# Design review: a minibinder against Pseudomonas acetolactate synthase

The target is acetolactate synthase from Pseudomonas, an enzyme of branched-chain amino acid biosynthesis. The sequence used may represent a single domain.

Target sequence: MRYLIRAEIDADILCRLLNQFALQGHVPAEVESSRREDWLDIALRVNTLPRYRAEVIAQRMRGMVSVCSVDLHVQGAETVLSAT

Starting binder, 93 residues: SLPRAVTSILRQLIFVQDEAAAELAAAGGASGGKSRLKFSAESKAFLRNLLNLAESLIRRAEEEGEGDVDEDVVQLKEAYAEFRAKYDYYINN

Folding the sequences together gives this model.
């Protein structure tokens, strides 16, 4: 799953976003950031979370100060998860 | 791999924090950006844990003799060193 985040430029913003996963013991597989005028575009790829938890985290991010938007995209391999 | 993931995180933290520092410098006409970057206590704790993880991964690879041959570990060492050089002060103070 991939998060696409637009946020204000703030030194603490990426730490706060990543902490959402660290609190659940997860580390994003890839992090990419770019600046666009007055905003940051941040992409996070997370392969270790079930969809339900990924969506809960996306909603928490949307409520954070300095976060403008969060889009969550399924990368396709998720459907093979074991039903244990 | 985990070393590759941690490398990516450290490099993107450097990028974001450099951009925030540049924004402060551009916006701080009165003092030329002398306002310091600010990190919450929670973010400092996250960064300490991240650096501890990076140190653990490097130490483990060194013990296994892979520290200089595993490209992912080489990149992790470089990212770790750059992050410490630029931002260690803010985490420890």

The site comprises a target helix running from Asp12 to Ala22, the loop before it, and an adjacent loop and strand spanning Val27 to Arg35. The binder's first helix follows that strand, while its second lies against the target helix.

All structures and binding effects here are computed predictions, with no experimental measurement behind them. Each variant is made from the reference, the best design so far, and compared with it. Residues below belong to the binder unless labelled as the target's.

## Gln12 to Arg, Val16 to Arg, Glu42 to Arg

With arginine at positions 12, 16 and 42, predicted binding comes out far weaker than for the starting reference. No reliable complex emerges. In the reference, Gln12 hydrogen-bonds to target Ser33, Val16 rests against target Leu14 and Leu40, and Glu42 bonds to target Asn19. A long, charged side chain plausibly suits those leucines poorly, but no mutation is isolated.

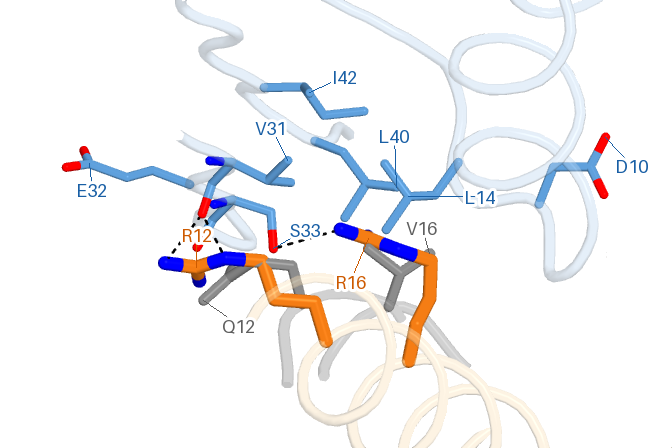
Val16 to Arg and Gln12 to Arg (old side chains gray, new orange) near target Leu14, Ser33 and Leu40 (blue). Each close-up shows one of several predicted models, with close polar atoms joined by dashes; some don't hold up in repeat predictions, and the text doesn't count them.

## Glu23 to Asp, Glu42 to Asp, Leu47 to Asp

All told, the variant with aspartate at 23, 42 and 47 is predicted to bind about as before. Asp23 keeps the salt bridge to target Arg35, while Asp42 and Asp47 only graze target Asn19 and Cys15. The Glu42 hydrogen bond and Leu47 packing therefore look dispensable.

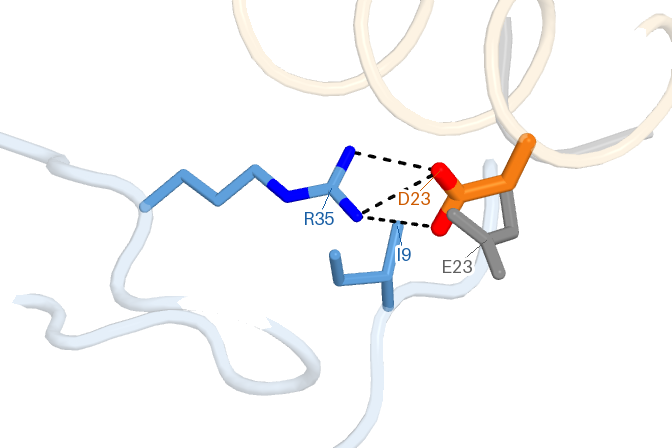
Glu23 to Asp beside target Ile9 and Arg35.

## Ala20 to Lys, Glu42 to Thr, Ser43 to Trp

A binder carrying Lys20, Thr42 and Trp43 is expected to bind far more weakly than the reference, and its placement is uncertain. Ala20 originally sits against target Asp10 and Ala11, and Ser43 hydrogen-bonds to target Asp12. Crowding is possible, though the cause remains unresolved.

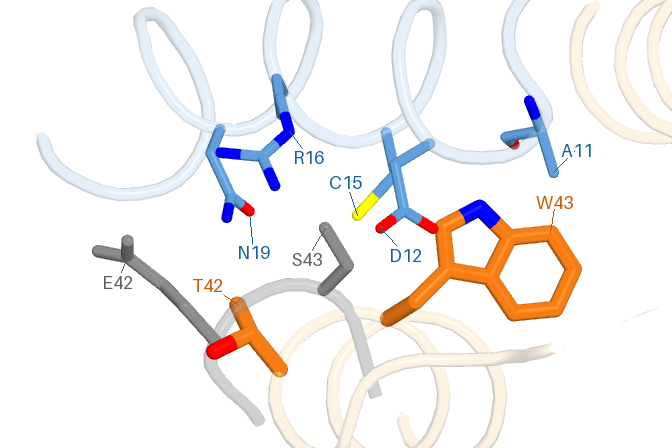
Ser43 to Trp and Glu42 to Thr near target Asp12, Cys15 and Asn19.

## Leu10 to Met, Gly32 to Asp

Under Leu10 to Met and Gly32 to Asp, computed affinity holds steady. Neither position makes lasting contact with the target, before or after. Gln12 loses its bond to the target Ser33 side chain at no evident cost.

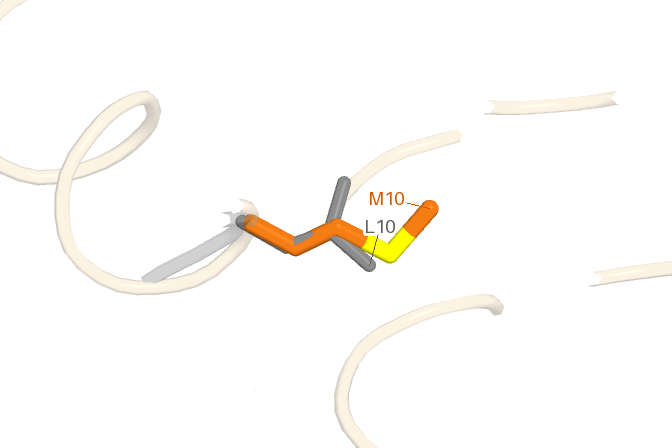
Leu10 to Met, with no target residue near enough to draw.

## Phe15 to Tyr, Gln17 to Ser, Ser43 to Arg

The Tyr15, Ser17 and Arg43 variant, set against the reference, is a weaker predicted binder. Tyr15 adds a hydrogen bond to the backbone of target Arg35. However, Ser17 hardly reaches target Ala11, Arg43 gives up the hydrogen bond to target Asp12, and Phe46 leaves target Asn19. Together, these losses may outweigh the gain.

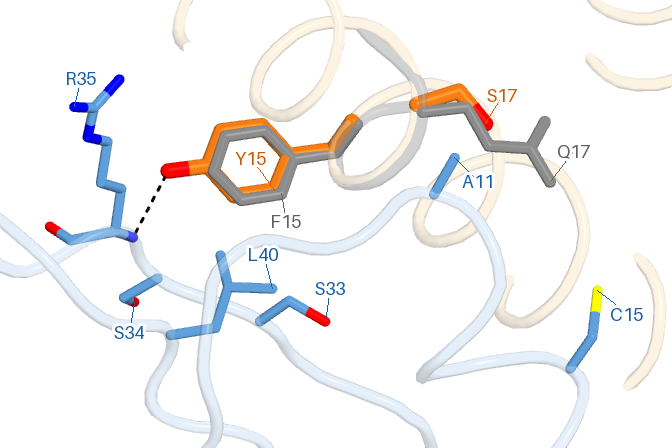
Phe15 to Tyr and Gln17 to Ser near target Ala11, Ser34 and Arg35.

## Glu19 to Trp, Ala20 to Met, Ser43 to Val

With Trp19, Met20 and Val43, modelled binding comes out far weaker, and no dependable pose is found. The mutations remove the acid that pairs with target Arg35, add bulk beside target Asp10 and Ala11, and delete the hydroxyl that bonds to target Asp12. Any of these could contribute.

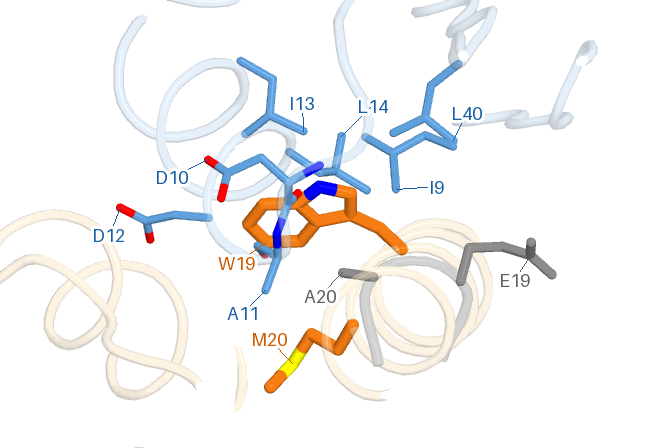
Glu19 to Trp and Ala20 to Met, overlaid on the reference pose, near target Asp10, Ala11 and Leu40.

## Gln12 to Met, Ala20 to Ser, Glu42 to Phe

Overall, the Met12, Ser20 and Phe42 variant is predicted to bind far more weakly. It cannot be placed with confidence. Methionine cannot reproduce the amide's hydrogen bonding to target Ser33, nor phenylalanine the bond to target Asn19. Serine is only a little larger than alanine, so bulk at position 20 is an unconvincing explanation here.

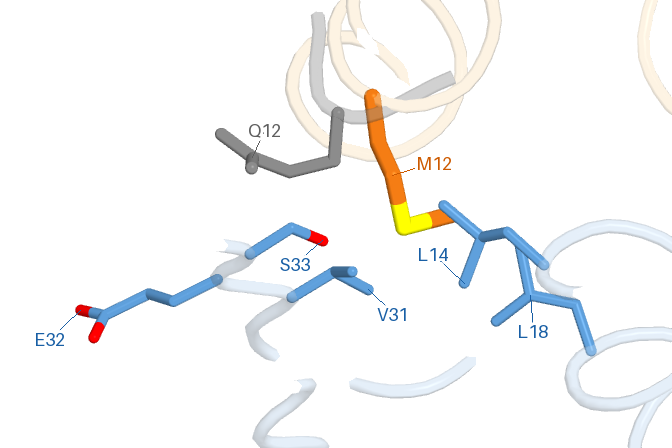
Gln12 to Met, overlaid on the reference pose, near target Val31, Glu32 and Ser33.

## Ala5 to Phe, Ser43 to Phe

A binder with phenylalanine at 5 and 43 is expected to bind far more weakly than the reference. Its bound arrangement is unclear. Rings replace small residues that fit against target Ala29 and against target Asp12 and Cys15, respectively, so there may be too little room for this combination.

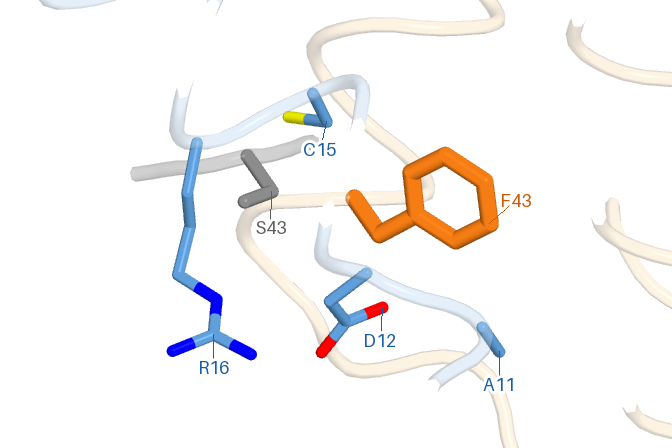
Ser43 to Phe beside target Asp12, Cys15 and Arg16.

## Leu2 to His, Ser43 to Trp, Phe46 to Tyr

Under mutation to His2, Trp43 and Tyr46, predicted affinity is essentially unchanged. His2 lets go of target Val27, Trp43 keeps target Cys15 but loses the bond to target Asp12, and Tyr46 still covers target Cys15, Leu18 and Ala22. Leu13 gains contact with target Cys15. Position 43 can thus accept bulk in this setting, which argues against blaming it alone for the earlier losses.

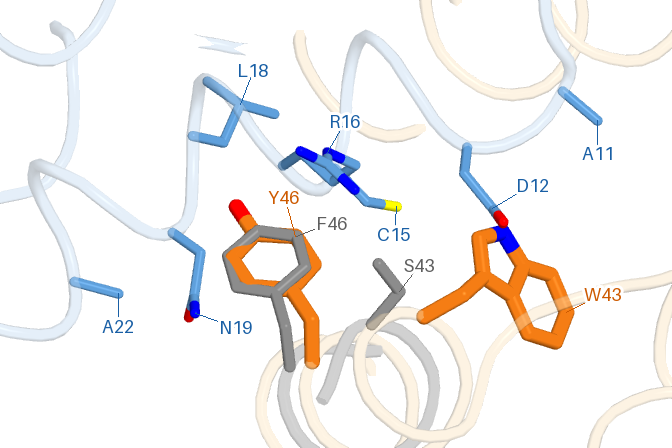
Phe46 to Tyr and Ser43 to Trp near target Asp12, Cys15 and Leu18.

## Glu23 to Tyr, Leu37 to Val, Lys38 to His

The Tyr23, Val37 and His38 variant is modelled as equivalent to the reference, still the starting design. Tyr23 lies against target Ile9 and Arg35 without a salt bridge, suggesting that this charge pair is replaceable. In the binder's loop, Val37 retains target Ala11, His38 stays peripheral, and Phe39 picks up target Cys15.

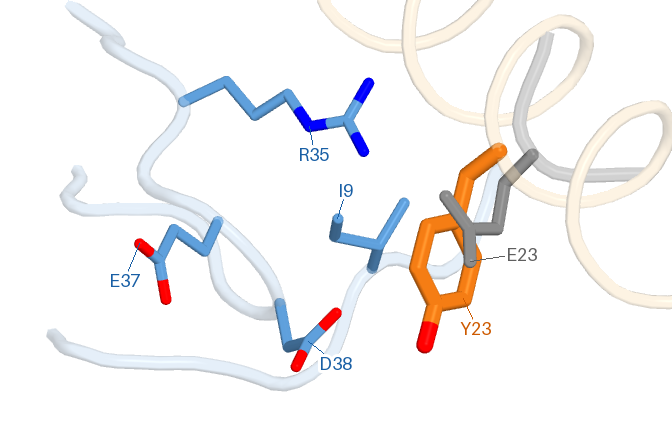
Glu23 to Tyr near target Ile9, Arg35 and Asp38.

## Ile9 to Met, Gln12 to Asn

With Ile9 to Met and Gln12 to Asn, predicted binding comes out stronger, and this variant becomes the reference. Flexible, unbranched Met9 settles against target Leu18 and Val27, which isoleucine only brushes. The shorter Asn12 keeps its bonding to target Ser33 and adds a hydrogen bond to the backbone of target Val31. Leu13 also reaches target Cys15. Better hydrophobic filling and a closer match to the strand could both contribute.

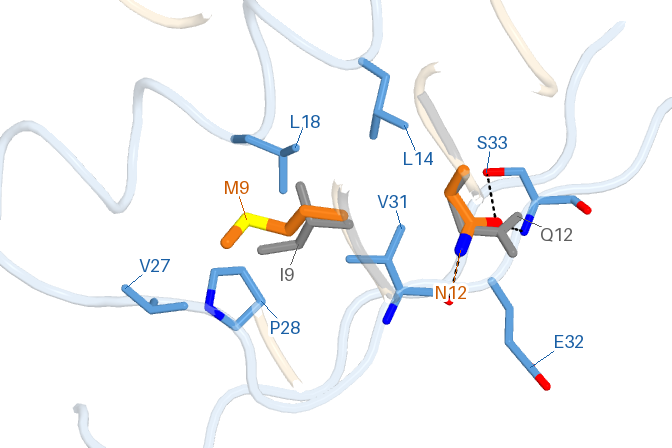
Gln12 to Asn and Ile9 to Met near target Leu18, Val27, Val31 and Ser33.

## Gln17 to His, Gly32 to Ser

On balance, the His17 and Ser32 variant is predicted to bind no differently from the new reference. His17 turns a glancing contact with target Ala11 into packing and a backbone hydrogen bond, while Ser32 stays off the interface. The added contacts bring no evident benefit.

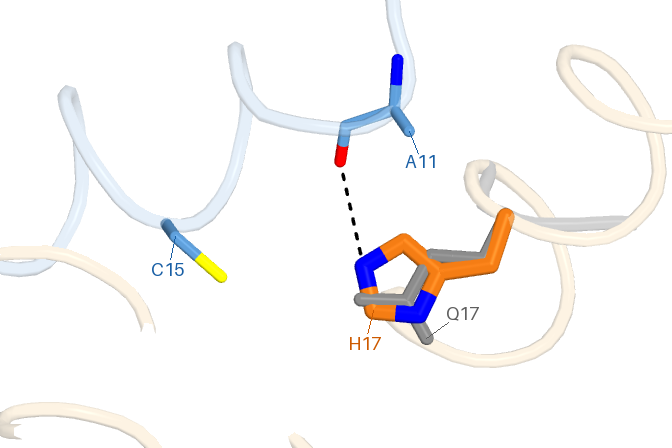
Gln17 to His beside target Ala11 and Cys15.

## Phe39 to Val, Glu42 to Tyr

A binder carrying Val39 and Tyr42 is expected to bind more weakly than the reference. The smaller Val39 loses the ring's packing against target Ala11 and only skims target Asp12. Tyr42 preserves a hydrogen bond to target Asn19 and adds packing there, making the loop mutation the likelier cause.

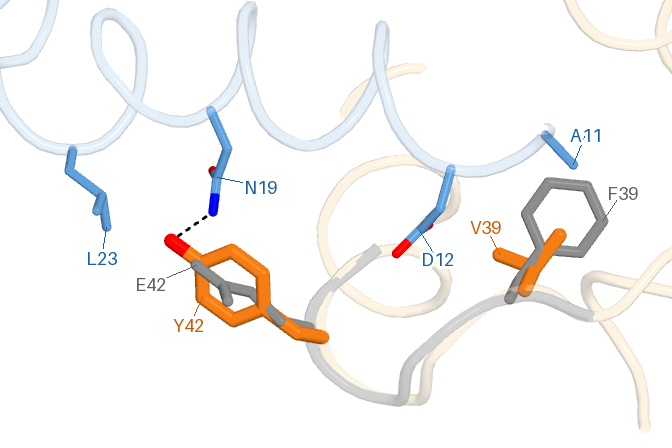
Glu42 to Tyr and Phe39 to Val near target Ala11, Asp12 and Asn19.

## Ser8 to Gln, Asn12 to His

Under Ser8 to Gln and Asn12 to His, computed affinity holds steady. Gln8 keeps the backbone bond to target Val31 and adds packing on target Glu30 and Val31, while Met9 slips off target Val27. His12 reproduces asparagine's hydrogen bonding, suggesting that this pattern matters more than the particular side chain.

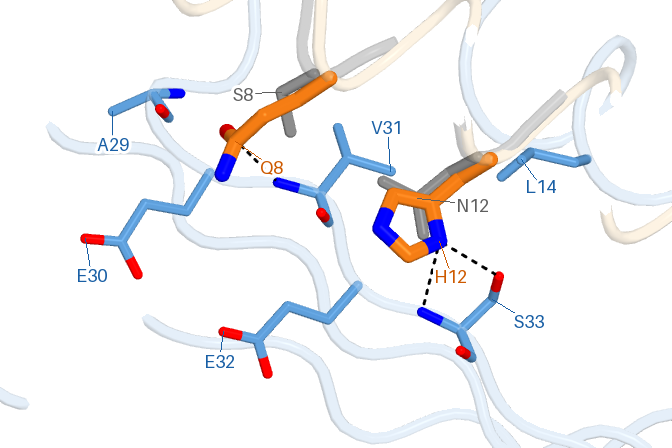
Asn12 to His and Ser8 to Gln along target Glu30, Val31 and Ser33.

## Ser8 to Tyr, Glu23 to Arg, Leu47 to Thr

The Tyr8, Arg23 and Thr47 variant is a stronger predicted binder than the reference and replaces it, retaining Met9 and Asn12. Tyr8 trades a backbone hydrogen bond for packing across target Glu30 and Val31. Arg23 forfeits the salt bridge to target Arg35, but lies against target Ile9, bonds to its backbone, and removes a negative charge near target Asp38. Thr47 largely withdraws from target Cys15, and Leu37 regains target Ala11. The benefit cannot be assigned to one mutation.

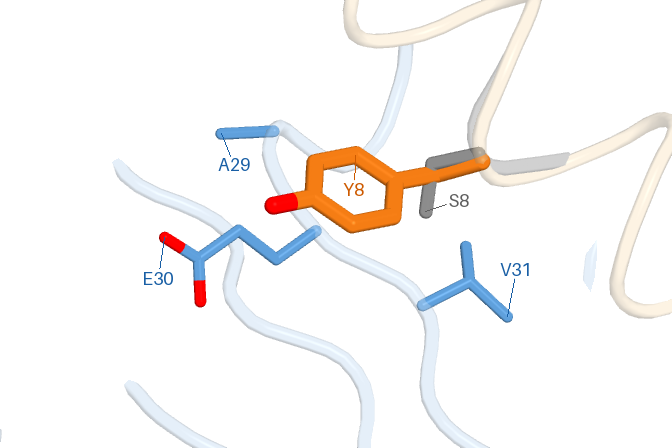
Ser8 to Tyr beside target Ala29, Glu30 and Val31.

## Ala22 to Glu, Thr47 to Leu

With Ala22 to Glu and Thr47 to Leu, modelled binding comes out weaker. Leu47 restores packing on target Cys15 and Leu13 gains target Leu18, but Leu37 loses target Ala11. Position 22 has no steady target contact in either form. The contacts do not clearly explain the decline, and Glu22 prevents a clean test of the reversion.

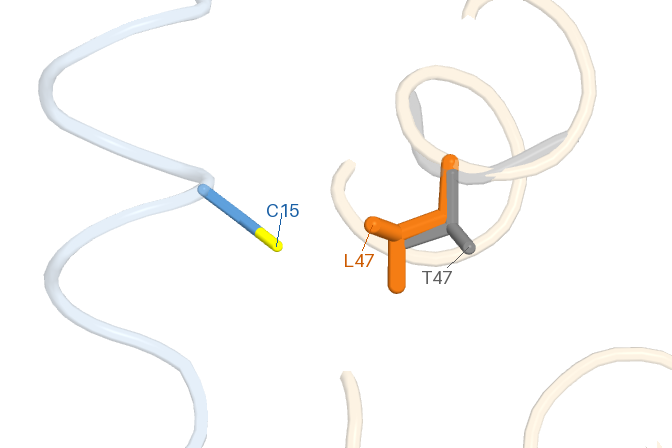
Thr47 to Leu beside target Cys15.

## Gln17 to His, Phe39 to Tyr

All told, the His17 and Tyr39 variant is predicted to bind more weakly. Position 17 only grazes target Ala11 either way, while the ring at 39 shifts from target Ala11 to Cys15. That shift is the likelier cause, since His17 is tolerated in an earlier variant, albeit in a different background.

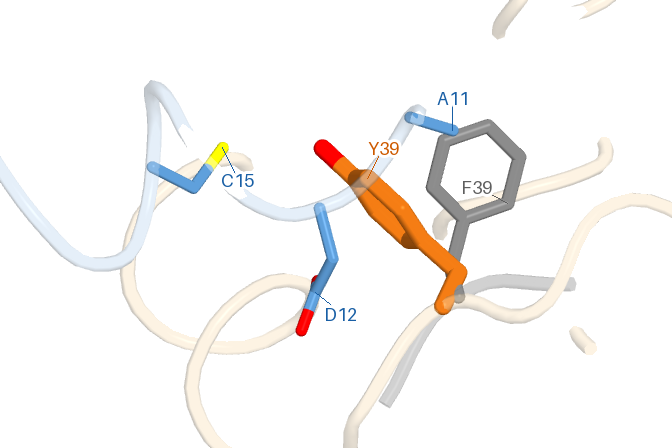
Phe39 to Tyr near target Ala11, Asp12 and Cys15.

## The resulting design and what the target wants

The best design carries Ser8 to Tyr, Ile9 to Met, Gln12 to Asn, Glu23 to Arg and Leu47 to Thr. It is predicted to bind far more strongly than the start, with a confidently modelled interface.

Final sequence: SLPRAVTYMLRNLIFVQDEAAARLAAAGGASGGKSRLKFSAESKAFTRNLLNLAESLIRRAEEEGEGDVDEDVVQLKEAYAEFRAKYDYYINN

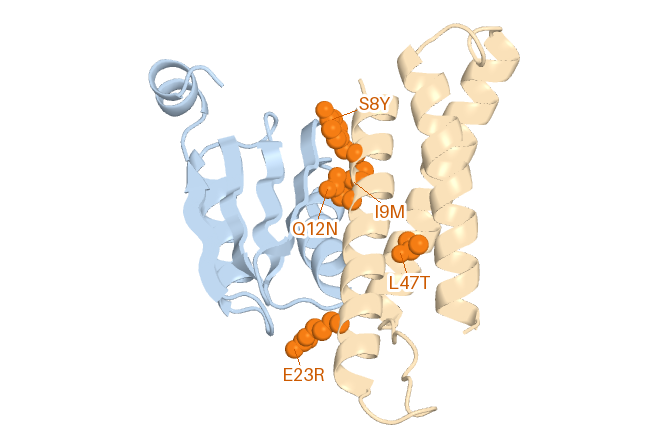
The final complex, with the target pale blue, the binder pale orange and mutated side chains as orange spheres.

Because every variant combines mutations, preferences at single positions are inferences. Along the target strand, the predictions favor asparagine or histidine at position 12, bonding to target Val31 and Ser33. Aromatic Tyr8 and Phe15 flank it, and Glu19 pairs with target Arg35. Hydrophobic Met9, Leu13 and Val16 together cover target Leu14, Leu18, Val27 and Leu40.

At the target loop, the predictions favor alanine at 20, arginine at 23 reaching target Ile9, and Leu37 and Phe39 against target Ala11. On the target helix, the favored design has Ser40 and Ser43 bonding to target Asp12, Glu42 bonding to target Asn19, and an aromatic ring at 46 over target Cys15 and Leu18. Position 47 does not appear to need a large hydrophobic residue.

The predictions argue against replacing Phe39, even with tyrosine. They also counsel caution over changing Ala20 or introducing Phe5, Arg12, Met12, Arg16 or Trp19, since each of these changes appears only in variants with far weaker predicted binding.